The target is a LysR family transcriptional regulator from Enterobacteriaceae, possibly a single domain of it. The site, recognized here by an antibody Fv, spans several helices and a neighboring loop and strand.

Target sequence: AQQNILALLHTFETAALHMSFTKAATTLSLTQGAVSQRMRSLESMLGFRLFIRMTRKLQLTDEGERLLSVLAFSLKRISDE

Starting Fv: VH: QVQLVQSGAEVKKPGSSVKVSCKASGGSIDSFGVSWVRQAPGQGLEWMGDIAPIFGMTNYAQKFQGRVIITADESSNTAYMELNSLKSEDTAVYYCAKLLLDDSDDDLDSGFVGFGIWGQGTMVTVSS VL: DIVLTQTPLSLPVSLGDQASISCRSSQSLLLGDGNNYLHWYLQKPGQSPKLLIYKASNRLSGVPDRFSGSGSGTDFTLKISRVEAEDLGVYFCSQDVGNLYYTFGAGTKLELK

Predicted complex (target, then binder):
Amino acid sequence: AQQNILALLHTFETAALHMSFTKAATTLSLTQGAVSQRMRSLESMLGFRLFIRMTRKLQLTDEGERLLSVLAFSLKRISDE
Amino acid sequence: QVQLVQSGAEVKKPGSSVKVSCKASGGSIDSFGVSWVRQAPGQGLEWMGDIAPIFGMTNYAQKFQGRVIITADESSNTAYMELNSLKSEDTAVYYCAKLLLDDSDDDLDSGFVGFGIWGQGTMVTVSS
Amino acid sequence: DIVLTQTPLSLPVSLGDQASISCRSSQSLLLGDGNNYLHWYLQKPGQSPKLLIYKASNRLSGVPDRFSGSGSGTDFTLKISRVEAEDLGVYFCSQDVGNLYYTFGAGTKLELK
Repeated sequence: AQQNILALLHTFETAALHMSFTKAATTLSLTQGAVSQRMRSLESMLGFRLFIRMTRKLQLTDEGERLLSVLAFSLKRISDE
Repeated sequence: QVQLVQSGAEVKKPGSSVKVSCKASGGSIDSFGVSWVRQAPGQGLEWMGDIAPIFGMTNYAQKFQGRVIITADESSNTAYMELNSLKSEDTAVYYCAKLLLDDSDDDLDSGFVGFGIWGQGTMVTVSS
Repeated sequence: DIVLTQTPLSLPVSLGDQASISCRSSQSLLLGDGNNYLHWYLQKPGQSPKLLIYKASNRLSGVPDRFSGSGSGTDFTLKISRVEAEDLGVYFCSQDVGNLYYTFGAGTKLELK
């Protein structure tokens, strides 16, 4: 089934907040695999990675940080409305 | 299957600009990223930058920051790369390219496996 | 930047020879998912590059089994077990573990003696 882009962005924001796919999965009532697949779908749409998986830690790419900034700005504008 | 078709060869004078087009077919340009890679004659490949057309979000290699502008137009299903302040060392074949995905659904990584779809290339010659 | 060093830069062969091309990275290309993000391309004269091998050792669909990739971390090898005329051209390794960019080796020209 086709996923809503907003659901993918929300999943990304949650994963970035926790820097953990497992914690994001718990927060969203999803499996870790479902979170990972959503991130893969979002990254496919964008054409670049949002996360780097280092040994024993998860890290945002520069592209991931830029997307997160855009999302934070967009949510603030919606809230101010 | 996505295909990428580029605009024709160009001859330019130093100091001018060039804008190369990359038209997608077989898929909406909003559904994948487009990268630009160049190759000077007899030389290797050099990644210049990319765009995620759905958001107009661009990334540029540091070497080209300030001289390259990558855009996309959903209505024509076309990406563009503009290179300004051309020098003779900008003489190269310019390619647009799309990353290919591994179909594994259970992988914890992005699934990208490299540039699997390329345009035919556009020769840009910068000479006086 | 992650620098990829290919050796040799030119590899003269006779048809039917085994060929071996090396790519060495200035940093490890092995990520936490267990994959090495090192890819191999072939560019024939007058053509766009073609992806052959991804993630060090996986052949793209349609690539003949005479091509094999191996290695991990910083040292990688592409082997061609029996070189055919259609294999001639320039081979590039590439990496995509870094942010915001892809880098390529300088290339190895596989050519007839």

Numbering runs sequentially along each chain and follows no antibody scheme. The structures are modeled, and every verdict on binding is a prediction drawn from them rather than a measurement.

At the start, heavy-chain CDR-H2 covers a hydrophobic patch that includes target I5, L9, L46, F48 and L67. CDR-H3 offers backbone hydrogen bonds to target S36, R40 and R53, and light-chain D96 forms a salt bridge with target R49. Each variant is built on and compared with the best design so far, called the reference.

The first variant is heavy-chain N59G/L99Y. In CDR-H2, N59 rests against target E63 and hydrogen-bonds to target R66, while L99 in CDR-H3 grazes target G47. The result is predicted to be a far poorer binder than the reference. No reliable pose emerges, so the cause could be lost polar contacts, added bulk or both.

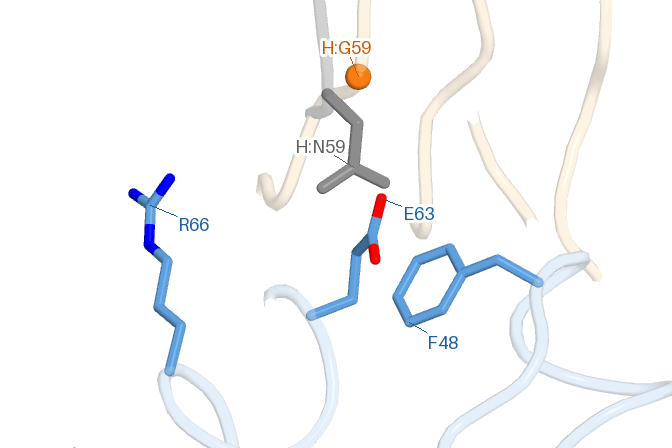
Heavy-chain N59G near target F48, E63 and R66, with the old side chain gray, the new one orange and target residues blue. Only one of the repeated predictions is pictured each time, with dashes for its possible hydrogen bonds; the description keeps to bonds found in a majority of the models.

Heavy-chain F112L comes with light-chain G98T. F112 lies against target E43, S44, G47 and F48, and G98 has no lasting contact. Judged against the reference, the modeled hold is firmer, and this variant becomes the reference. Leucine keeps target E43 and F48, and threonine brushes target R49, though light-chain N99 lets go of target D62. The smaller hydrophobe may fit more easily, but neither mutation can be credited alone.

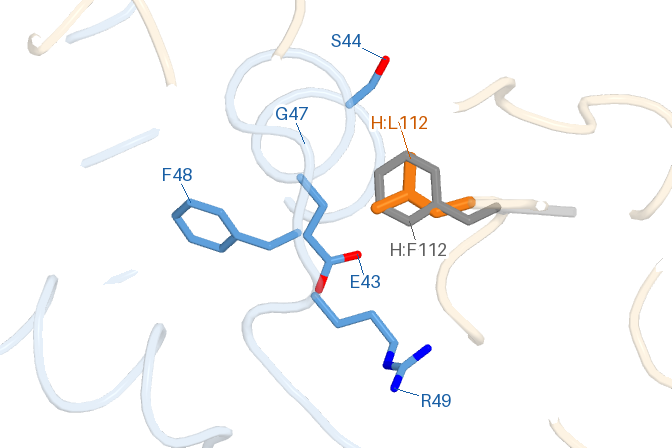
Heavy-chain F112L beside target E43, S44, G47 and F48.

Heavy-chain D106E lengthens a CDR-H3 acid that has no stable partner. Predicted binding is flat, and aspartate stays. The glutamate only skims target R40, which trades a backbone hydrogen bond from heavy-chain D102 for one from heavy-chain D107, plausibly an even exchange.

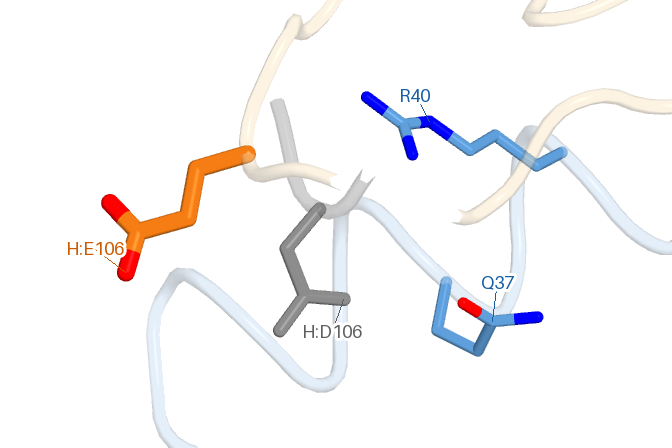
Heavy-chain D106E near target Q37 and R40.

Heavy-chain I54V/M57W alters CDR-H2, where I54 touches target I5 and M57 touches target F48, R66 and L67. The variant is predicted to be a far better binder, and both mutations are carried forward. Valine meets target I5 and M45, and tryptophan lies on target L46 and L67. Better coverage of the hydrophobic patch by the pair probably outweighs the loss of the hydrogen bond from heavy-chain N59 to target R66.

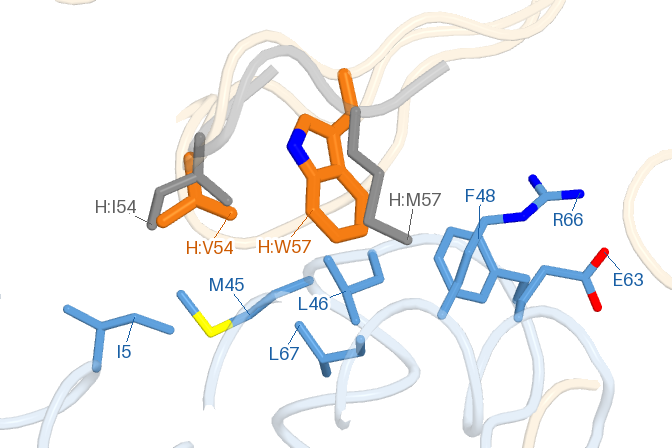
Heavy-chain I54V/M57W among target I5, M45, L46, F48 and L67.

Heavy-chain D102Y/D106Y replaces acids whose backbones now hydrogen-bond to target R40, with D102 adding a salt bridge. The computed hold is looser than that of the reference. Y102 contacts target R40 and hydrogen-bonds to target E43 and R53, while Y106 finds no steady partner. The new bonds apparently cannot replace the charge pairing and backbone bonds around the arginine.

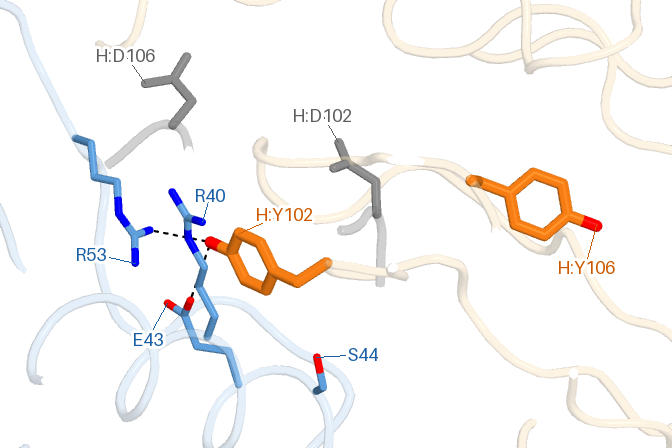
Heavy-chain D102Y/D106Y near target R40, E43 and R53.

Light-chain Y37K changes a CDR-L1 ring that leans on target R49. Predicted binding falls sharply. The lysine puts a positive charge beside that arginine, so repulsion likely takes the place of favorable aromatic packing.

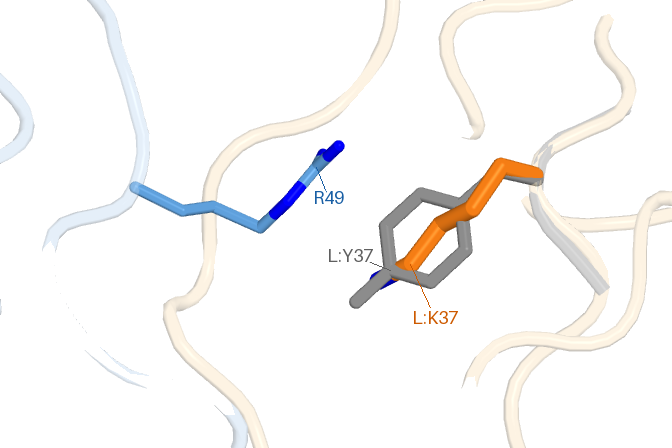
Light-chain Y37K beside target R49.

Heavy-chain L101E puts an acid where a CDR-H3 leucine sits against target S44. This is expected to be a far poorer binder than the reference. It yields no trustworthy pose, but the cost of stripping water from a carboxylate in a packed spot is a reasonable explanation.

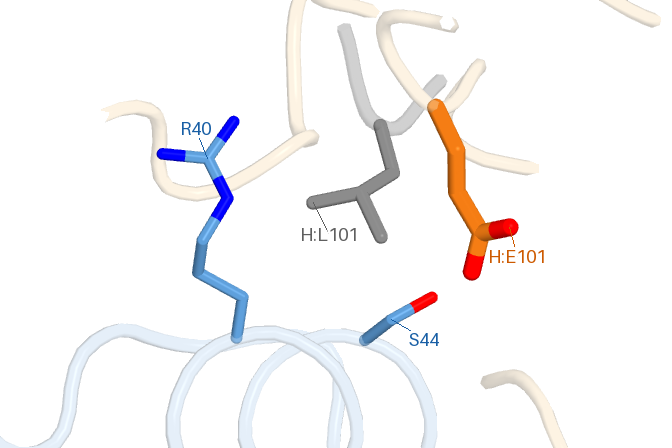
Heavy-chain L101E, laid onto the reference pose, near target R40 and S44.

In heavy-chain F32L/S110I, the original F32 lightly touches target S44 and M45, and S110 contacts target R49. Against the reference, the predicted hold is much looser. Without a dependable pose, contacts cannot explain why, though either mutation might disturb the shape of its loop.

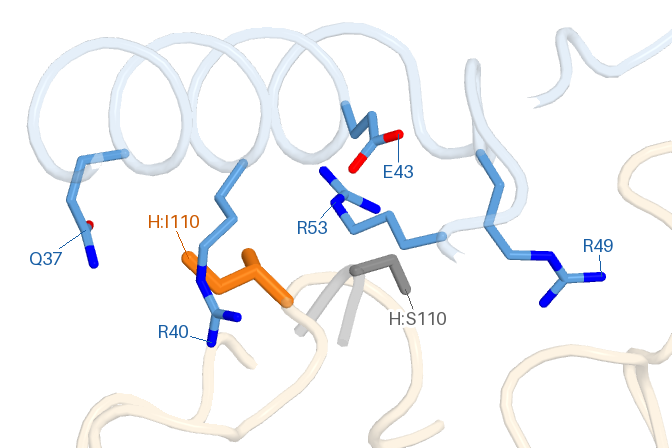
Heavy-chain S110I, laid onto the reference pose, near target E43, R49 and R53.

Light-chain D33K/N99Y follows. D33 grazes target I52 and R53, while N99 nestles against target F48, R49 and E63, hydrogen-bonding to the R49 backbone and to E63. Computed binding drops steeply. The lysine presses against the like charge of target R53, and the tyrosine touches target R49, I52 and T61 without the amide's hydrogen bonds. Repulsion and lost polar bonds may both contribute.

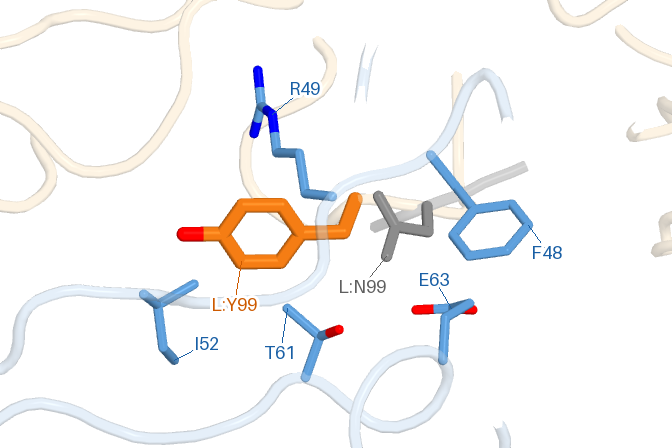
Light-chain N99Y among target F48, R49, I52, T61 and E63.

Heavy-chain S31F is paired with light-chain L100R. S31 just reaches target S44 and M45, and L100 rests on target F48. Predicted binding is on par with the reference, so neither mutation is kept. Phenylalanine contacts target A1 and M45, and arginine retains target F48 while adding E63. These positions seem tolerant, and extra contact brings no evident benefit.

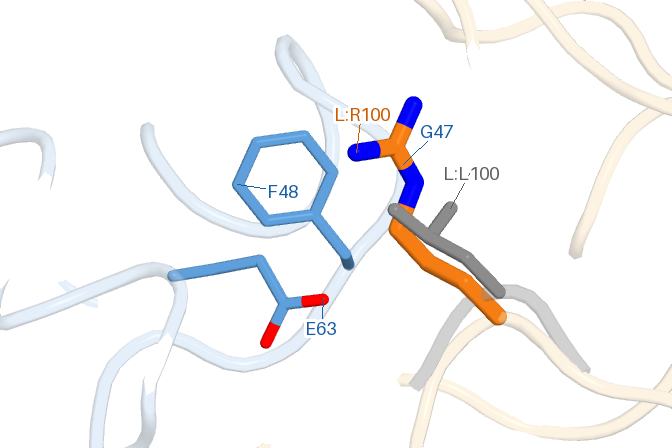
Light-chain L100R near target G47, F48 and E63.

Heavy-chain F32Y/L108F enlarges residues with only glancing contacts, F32 to target S44 and M45, and L108 to target R53 and M54. The modeled hold is far looser than that of the reference. No convincing pose is found, leaving the cause open. A side chain that hardly meets the target may still support its own loop.

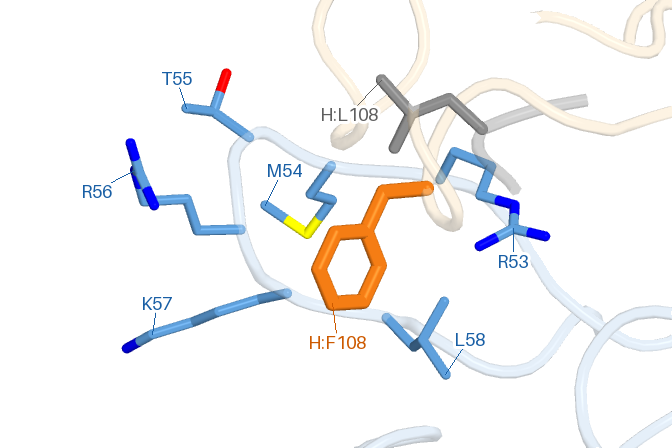
Heavy-chain L108F near target R53, M54 and T55.

Heavy-chain S104E joins light-chain N99W. The S104 backbone bonds to target R40, and N99 bonds to target R49 and E63. Predicted binding is down by a wide margin, and the pose is uncertain. This variant and the one carrying light-chain N99Y both swap a small amide for a large ring, which suggests a need for asparagine, although neither isolates it.

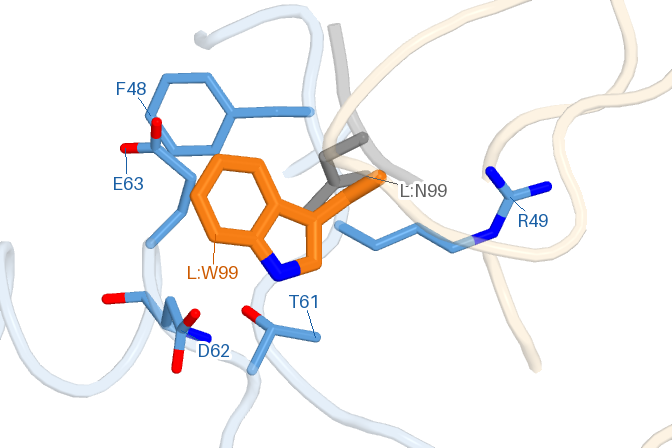
Light-chain N99W near target F48, R49 and E63.

Heavy-chain W57M/L101E removes the tryptophan from target L46 and L67 and the leucine from target S44. The prediction is a far poorer binder, with no settled pose. L101E alone already does comparable harm, so the cost of returning to methionine cannot be read here.

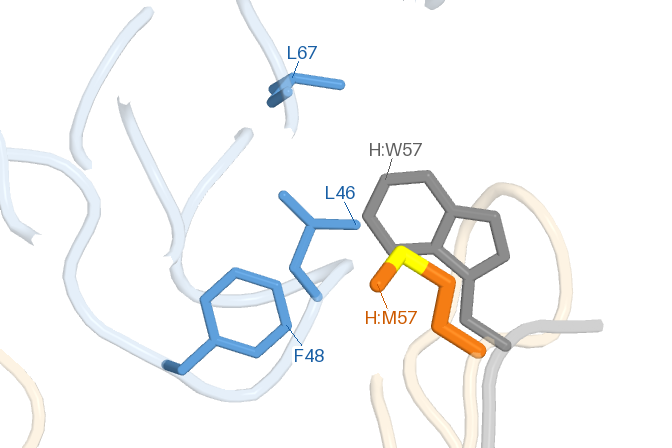
Heavy-chain W57M, laid onto the reference pose, near target L46, F48 and L67.

Heavy-chain D109I replaces a CDR-H3 acid whose backbone bonds to target R40. Judged against the reference, the computed hold is looser. Isoleucine reaches target F51, R53 and L58, and the loop's hydrogen bonds shift: heavy-chain L108 and S110 gain bonds to target R40 and E43, while heavy-chain S104 and D107 lose theirs to target R40 and S36. Aspartate probably supports a more favorable loop arrangement.

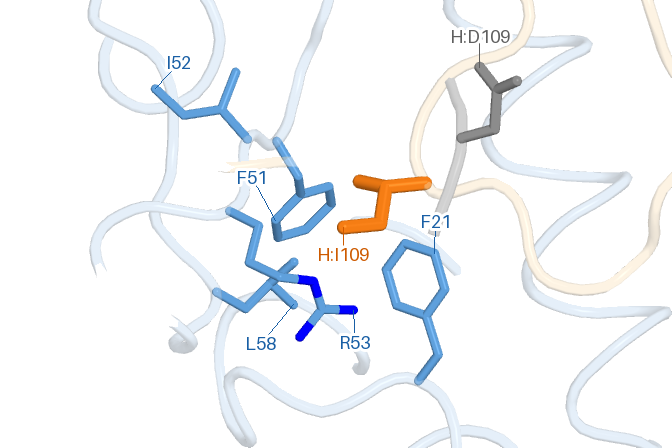
Heavy-chain D109I, with the reference laid onto the new pose, near target F51, R53 and L58.

Heavy-chain G33S adds a small side chain in CDR-H1, where glycine makes backbone-to-backbone hydrogen bonds with target S44 and M45. Predicted binding is up, making this the reference. Serine keeps only the bond to target S44, and heavy-chain D107 now uses its backbone to bond to target S36. The contacts do not explain the gain, but serine may steady the loop by being less flexible than glycine.

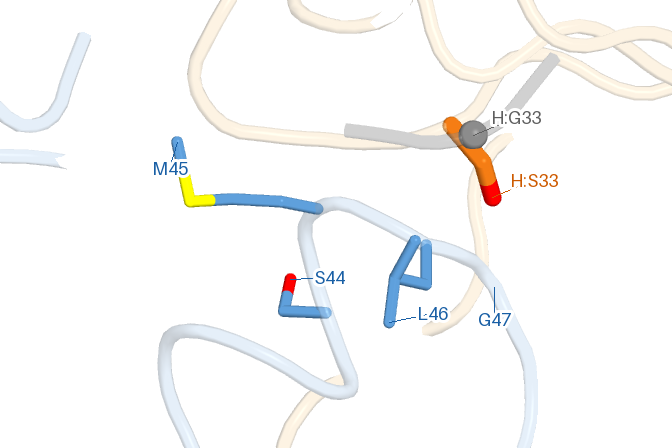
Heavy-chain G33S beside target S44 and M45.

In heavy-chain F32Y/L101Y, the original F32 skims target S44 and M45, and L101 sits on target S44. The variant is predicted to bind more poorly than the reference. Y32 keeps the same faint contacts, while Y101 meets target R40 and hydrogen-bonds to target E43. Heavy-chain D107 and D109 lose their backbone bonds to target S36 and R40, perhaps because the larger ring displaces CDR-H3.

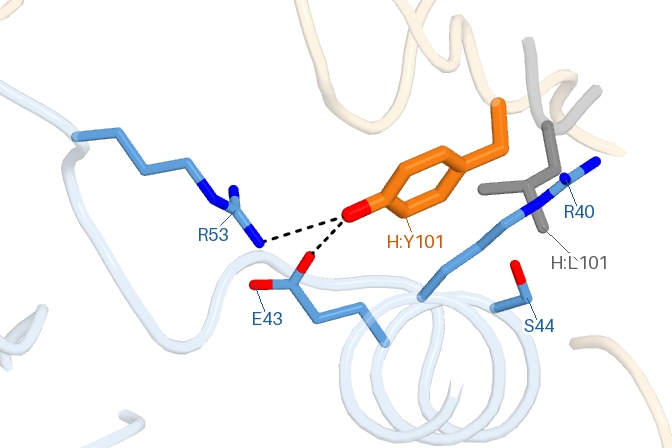
Heavy-chain L101Y near target R40, E43 and S44.

Heavy-chain F55L/S110Q changes a ring spanning target I5, L9, L42 and L46, and the serine against target R49. The modeled hold is neither firmer nor looser, so the reference stands. Leucine retains only target L46, and glutamine brushes target F51 and R53. New packing of heavy-chain L112 against target S44 and G47 may offset the losses.

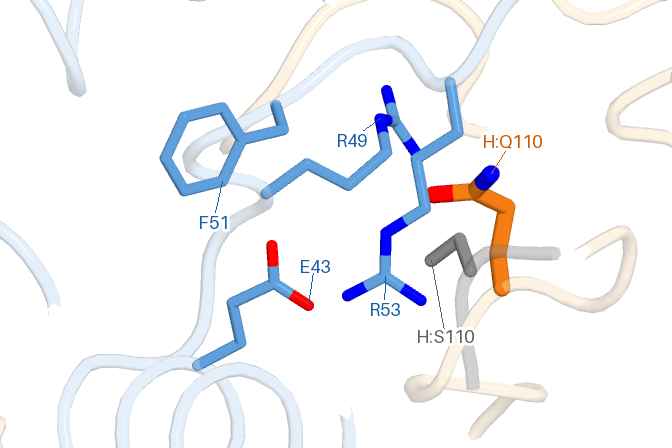
Heavy-chain S110Q near target R49, F51 and R53.

The best design overall carries heavy-chain G33S/I54V/M57W/F112L and light-chain G98T. It is predicted to bind far better than the start, with a confidently modeled interface.

Final Fv: VH: QVQLVQSGAEVKKPGSSVKVSCKASGGSIDSFSVSWVRQAPGQGLEWMGDIAPVFGWTNYAQKFQGRVIITADESSNTAYMELNSLKSEDTAVYYCAKLLLDDSDDDLDSGLVGFGIWGQGTMVTVSS VL: DIVLTQTPLSLPVSLGDQASISCRSSQSLLLGDGNNYLHWYLQKPGQSPKLLIYKASNRLSGVPDRFSGSGSGTDFTLKISRVEAEDLGVYFCSQDVTNLYYTFGAGTKLELK

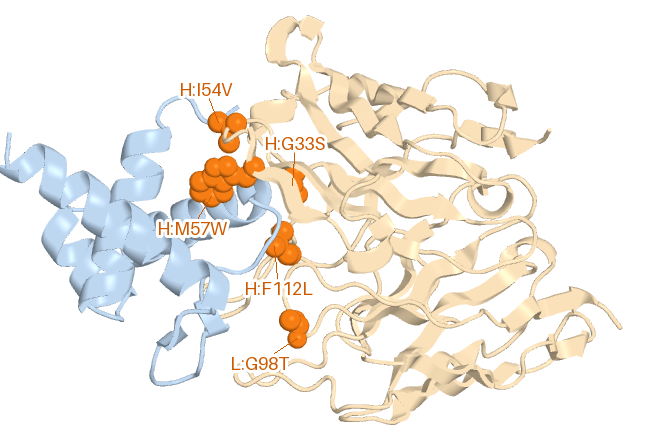
The final complex, with the target pale blue, the binder pale orange and side chains that differ from the start as orange spheres.

The predictions favor a hydrophobic CDR-H2 over the patch around target M45, L46 and L67, best supplied here by heavy-chain V54 together with W57. Heavy-chain position 55 appears to accept phenylalanine or leucine. Near target E43 and S44, they favor serine at heavy-chain 33 and leucine at heavy-chain 101, along with heavy-chain L112 paired with light-chain T98.

On the polar side, they favor aspartates at heavy-chain 102 and 109, in a CDR-H3 whose backbone bonds to target S36 and R40. Around target R49, the preferred arrangement is the ring of light-chain Y37, the acid of light-chain D96 and the small amide of light-chain N99. They argue against lysine beside the target's arginines, an acid at heavy-chain 101, and bulky replacements that gain contact at the expense of existing hydrogen bonds.